# Redesigning a nanobody against a DUF427 domain protein

On the DUF427 domain-containing protein from Aurantimonas, this nanobody covered a surface made of strands, a short helix and neighbouring loops, where hydrophobic side chains lay among charged ones.

Target sequence: MSDARTLQTGRYAIDHIRKPVTVYFHDDIIASTDHALLVREEGAEPIYYIPRDRVHTAFFVDSDRGGVPEAKGQAQFWTISAMNRAGQDAAWAYTEPVDELSAVRDHIAFDPTQVRVEVGGPPAGAVEETL

Starting nanobody: QVQLVESGGGLVQAGGSLRLSCAASGSISSNYVRGWYRQAPGKQRELVATIDNSGTPLYADSVKGRFTISRDNAKNTVYLQMNSLKPEDTAVYYCRHVDIYGSSSTQYWGQGTQVTVSS

The structures and all changes in binding were computed from predicted interfaces, not measured. Numbering runs sequentially along each chain rather than following an antibody scheme. Residues belong to the nanobody unless marked as the target's. Each variant was made from, and compared with, the best design so far, called the parent.

Variant 1. Y59F+S105P replaced Tyr59 in CDR2, whose backbone hydrogen-bonded to target Ser32, and Ser105 in CDR3, which bonded to the backbone of target Met83. The pair was predicted to be very damaging. No reliable binding mode emerged. Proline lacks a hydroxyl and restricts the backbone, so it may have disturbed CDR3.

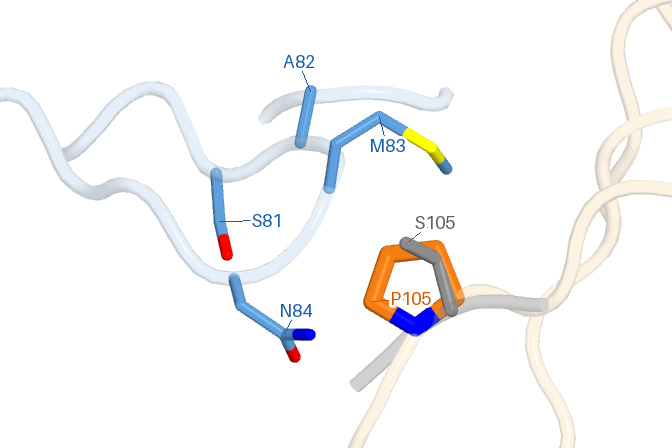
S105P laid onto the parent's pose near target Ser81 to Asn84, with the old side chain gray, the new one orange and target residues blue. Dashes in these pictures mark polar contacts in a single prediction; the description keeps to bonds found in a majority of the models.

Variant 2. Y59Q+Q107M changed Tyr59 again, along with CDR3's Gln107, which rested against target Met83. It ranked lower than the parent. Its placement was too uncertain for contacts to explain why.

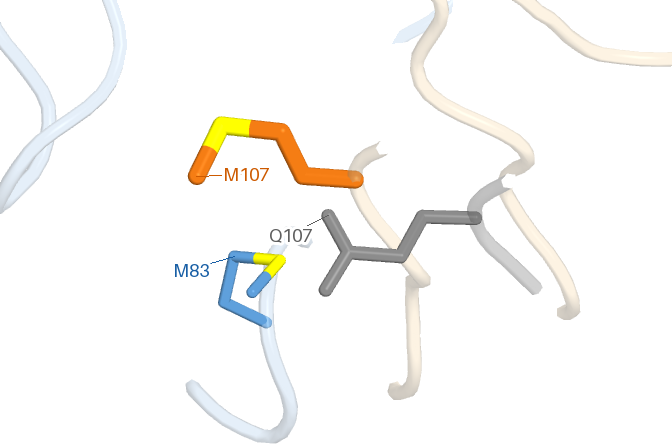
Q107M beside target Met83.

Variant 3. T56L+Q107E altered Thr56 in CDR2, which lay against target Arg54 and His56, and Gln107 beside target Met83. This was predicted to be advantageous, and it became the parent. Leu56 stretched along target Asp53 to His56 and made a backbone hydrogen bond to the histidine. Glu107 kept the methionine contact, while Leu58 lost target Ile30. Leucine's wider coverage of the loop was a plausible cause, although the replacements were not separated.

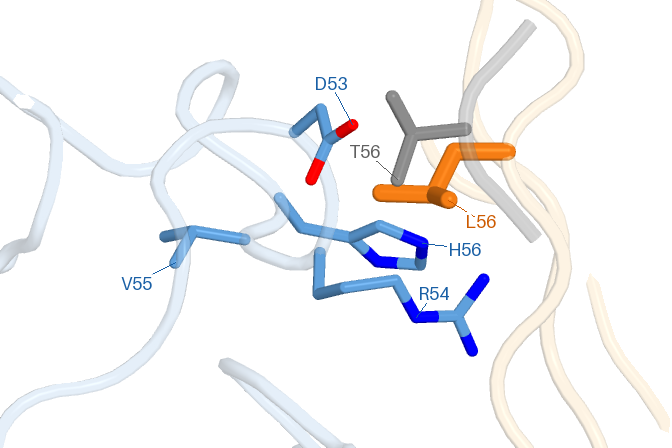
T56L beside target Asp53, Arg54, Val55 and His56.

Variant 4. I51S+R96Y replaced CDR2's Ile51, which only grazed target His56, and CDR3's Arg96, which formed a salt bridge with target Asp28. A much weaker binder was expected. The complex could not be modelled convincingly. Tyrosine cannot supply the positive charge, and serine may also have weakened the nanobody's own core.

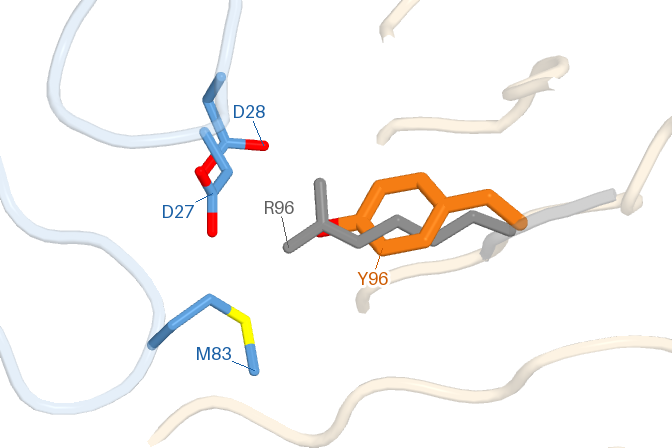
R96Y laid onto the parent's pose near target Asp27, Asp28 and Met83.

Variant 5. N31Y+R96F put aromatic rings in place of Asn31 in CDR1, which touched target Ala58, and the salt-bridging Arg96. It ranked far lower, again without a dependable pose. Losing the arginine was common to this variant and the previous one, suggesting that target Asp28 needed its partner.

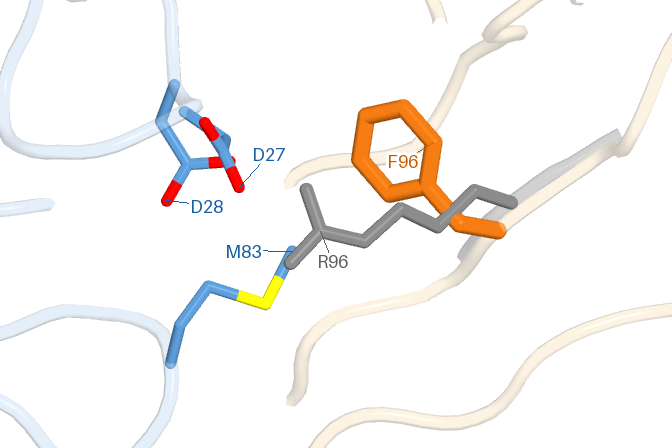
R96F near target Asp27, Asp28 and Met83.

Variant 6. N31I+V98I changed Asn31, against target Ala58, and CDR3's Val98, against target Met83. The variant was expected to be a stronger binder and became the parent. Ile31 kept the alanine contact, and Ile98 reached target Phe59 as well as Met83. Both probably suited this hydrophobic patch, with the longer side chain at 98 spanning more of it.

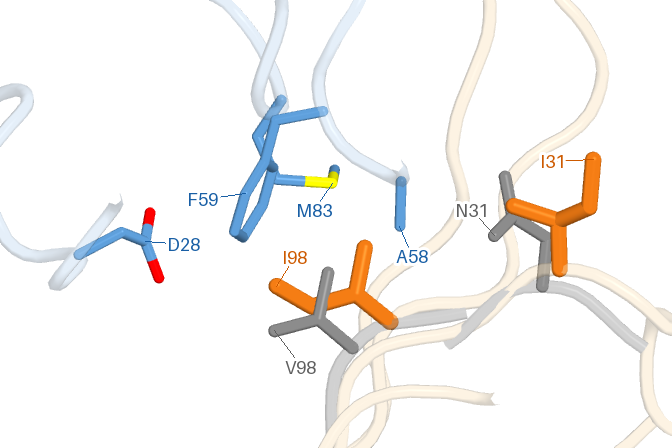
V98I and N31I near target Asp28, Ala58, Phe59 and Met83.

Variant 7. L56N+T106Q replaced Leu56, then lying along target Arg54 to His56, and CDR3's Thr106, which brushed target Met83. The combination was predicted to be very harmful. Asn56 only skimmed the loop and Gln106 remained peripheral, although Val33 gained contact with target His56. The likeliest cost was the loss of leucine's packing and backbone hydrogen bond.

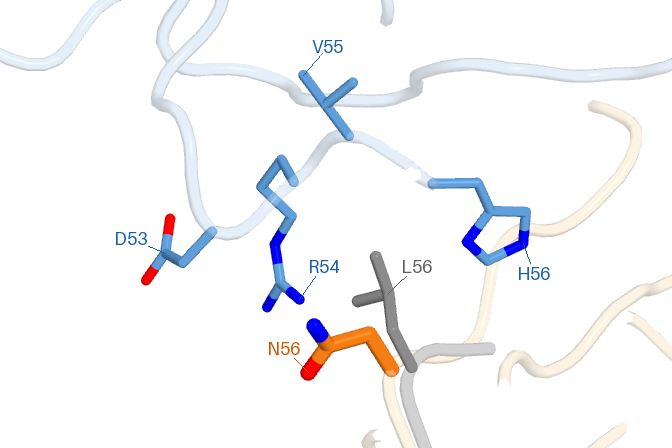
L56N beside target Asp53 to His56.

Variant 8. P57I+I100V changed CDR2's Pro57, at the fringe of target Arg54, and CDR3's Ile100, which covered target Ala58 and Phe59. It ranked far below the parent. Ile57 stayed marginal, while Val100 kept the alanine but lost the phenylalanine. Valine was probably too short, though isoleucine at 57 may have contributed.

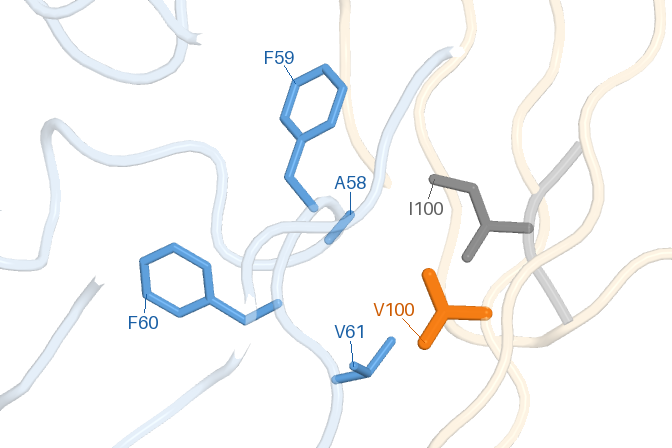
I100V near target Ala58, Phe59, Phe60 and Val61.

Variant 9. L56T+S105A restored threonine in place of the loop-covering Leu56 and removed the hydroxyl from Ser105, the partner of target Met83's backbone. This was predicted to be damaging. Thr56 touched only target Arg54 and His56, Ala105 made no hydrogen bond, and framework Tyr37 lost its bond to the backbone of target Asp27. Reduced packing and hydrogen bonding could both have mattered.

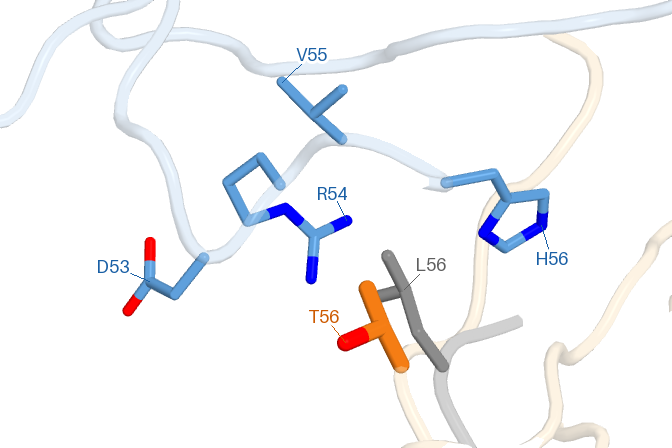
L56T beside target Asp53 to His56.

Variant 10. D52E+L58W enlarged two CDR2 residues: Asp52, against target His56, and Leu58, nestled among target Ile29, Ala31, Ser32 and His56. The result was expected to be a far weaker binder. No trustworthy pose was found. Leucine's enclosed position may have left too little room for tryptophan.

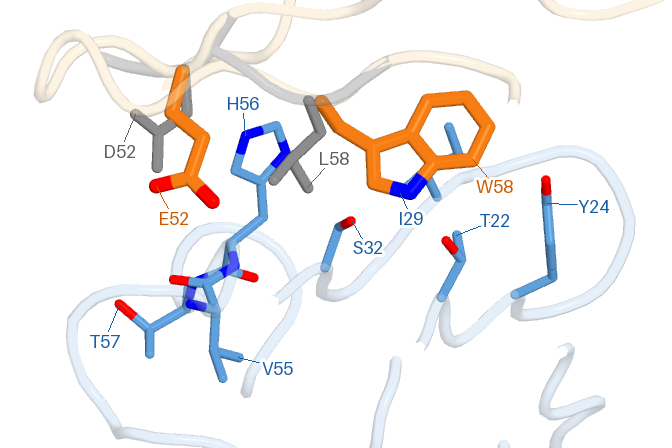
L58W and D52E laid onto the parent's pose near target Ile29, Ser32 and His56.

Variant 11. L56T+S105D again shortened Leu56 on the target loop, this time with aspartate replacing the hydrogen-bonding Ser105. It ranked far lower and could not be placed reliably. Because it differed from variant 9 only at 105, aspartate appeared less suitable there than alanine, perhaps because a charge was costly so close to target Met83.

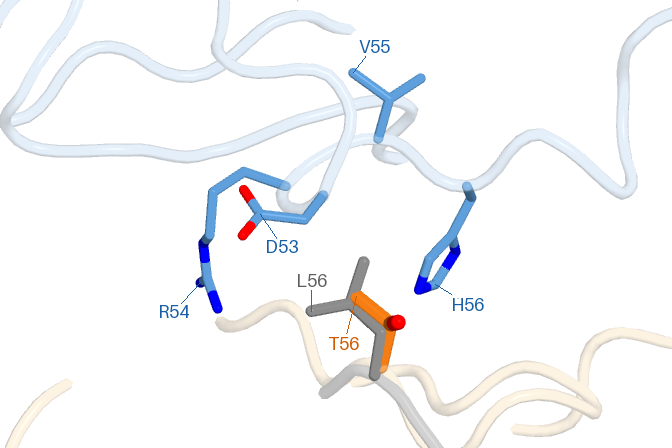
L56T laid onto the parent's pose beside target Asp53 to His56.

Variant 12. V33F+D52N replaced CDR1's Val33, which met target Phe59, and Asp52, next to target His56. The pair was predicted to be highly damaging, and the binding mode was unresolved. The ring may have crowded the helix, or the histidine may have preferred an acidic neighbour.

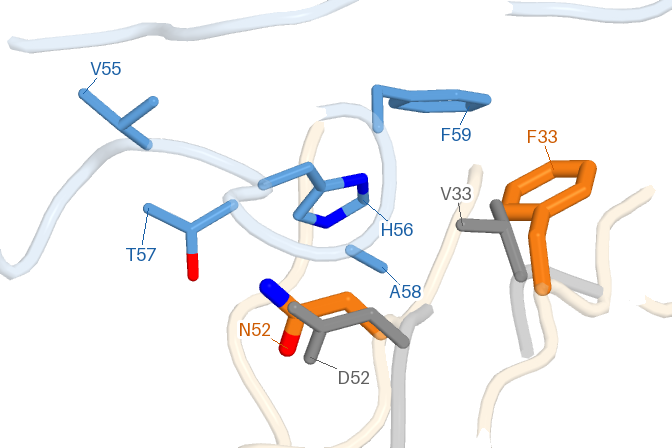
V33F and D52N laid onto the parent's pose near target Val55 to Phe59.

Variant 13. Y32R+Y59M exchanged Tyr32 in CDR1 and Tyr59, which by then only brushed target Ala58 and Ile29, respectively. The replacements were predicted to be tolerated, ranking about level with the parent, which was retained. Both new residues stayed peripheral. Lys64 gained a hydrogen bond to target Ser32 while Ile31 lost target Ala58, changes that may have offset each other.

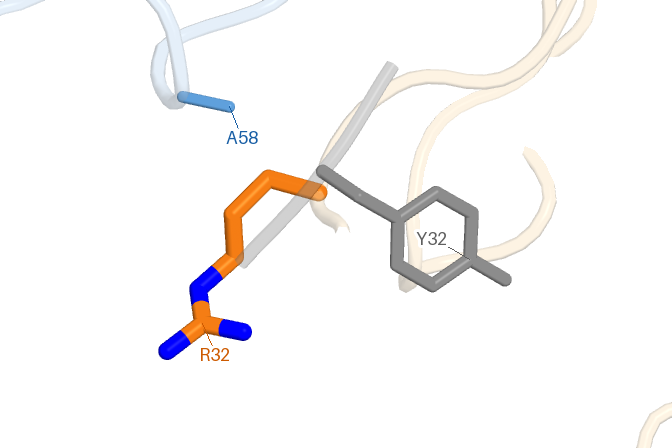
Y32R near target Ala58.

Variant 14. P57A+S103L changed the peripheral Pro57 and CDR3's Ser103, which touched target Val61 and bonded through its backbone to target Ser81. It ranked higher and became the parent. Leu103 kept both interactions, and Ala57 remained marginal. Tyr37's bond to target Asp27 disappeared, as did the close approach of Asp61 to the like-charged target Glu118. Less repulsion, or a more hydrophobic neighbour for the valine, may have helped, but the contacts did not settle this.

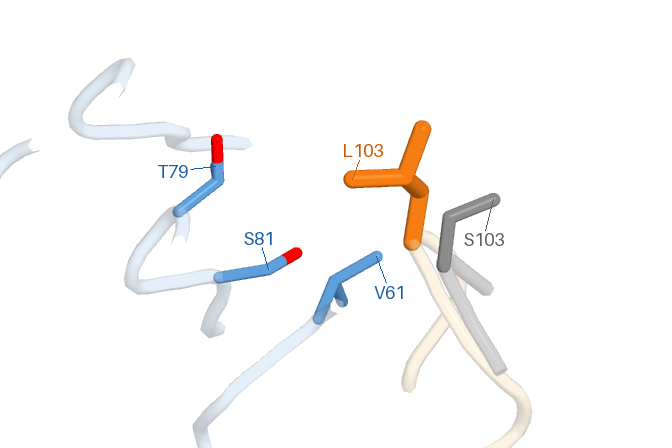
S103L near target Val61, Thr79 and Ser81.

Variant 15. T50V+R96K replaced CDR2's Thr50, which touched target Ile29 and hydrogen-bonded to target His56, and Arg96, paired with target Asp28. This was predicted to be very harmful. Lys96 preserved the salt bridge, but Val50 lost Ile29 and merely leaned on the histidine. Asp52 also lost its bond to that histidine, while Leu56 regained a backbone bond to it and lost target Asp53. Disruption of this polar network was a likely cause, though lysine may also have fitted poorly.

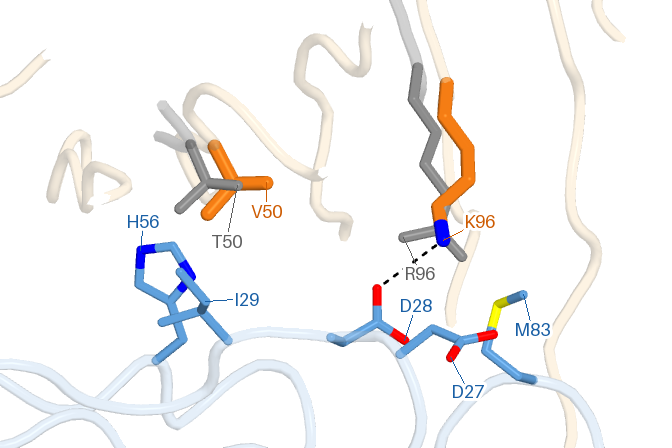
T50V and R96K near target Asp27, Asp28, Ile29, His56 and Met83.

Variant 16. Y32E+L56Q changed Tyr32, at the edge of target Ala58, and Leu56, spanning target Asp53 to His56. A much weaker binder was expected. Glu32 remained peripheral. Gln56 hydrogen-bonded to the backbone of target Asp53 and touched His56, but lost Arg54 and Val55. The new bond apparently could not repay the lost packing.

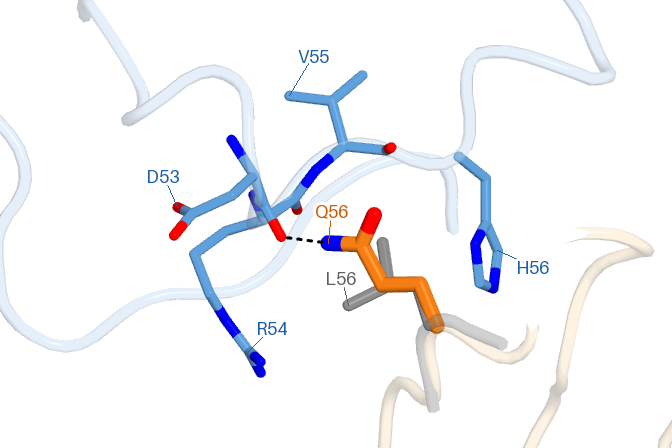
L56Q beside target Asp53 to His56.

The best design was variant 14, carrying N31I+T56L+P57A+V98I+S103L+Q107E. It ranked far above the starting nanobody, and its interface was predicted with moderate confidence.

Final nanobody: QVQLVESGGGLVQAGGSLRLSCAASGSISSIYVRGWYRQAPGKQRELVATIDNSGLALYADSVKGRFTISRDNAKNTVYLQMNSLKPEDTAVYYCRHIDIYGLSSTEYWGQGTQVTVSS

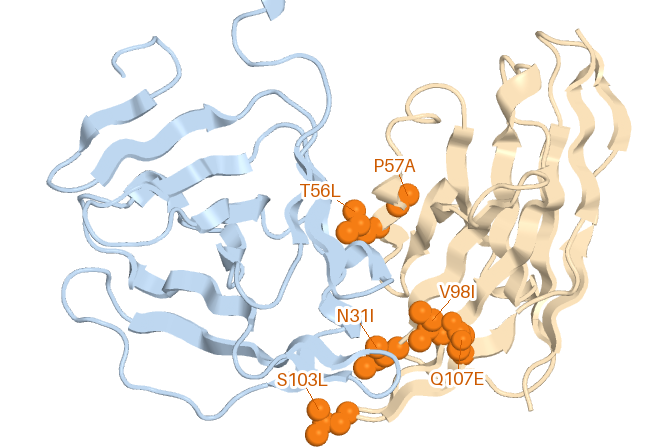
The final complex, with the target pale blue, the nanobody pale orange and side chains that differ from the start as orange spheres.

Since replacements came in pairs, the preferences at single positions are inferences. The predictions favored aliphatic side chains over the target's Ala58, Phe59 and Met83 patch, with isoleucine at 31, 98 and 100 and valine at 33. They favored Leu56 along the target's Asp53 to His56 loop, Leu58 beside target Ile29, and Leu103 against target Val61. The favored polar anchors were Arg96 for target Asp28, Thr50 and Asp52 for target His56, and Ser105 for the backbone of target Met83. Positions 32 and 59 allowed some variation. The predictions argued against polar residues at 56, shortening Ile100, aromatic rings at 33, 58 or 96, and removing the hydroxyls at 50 and 105.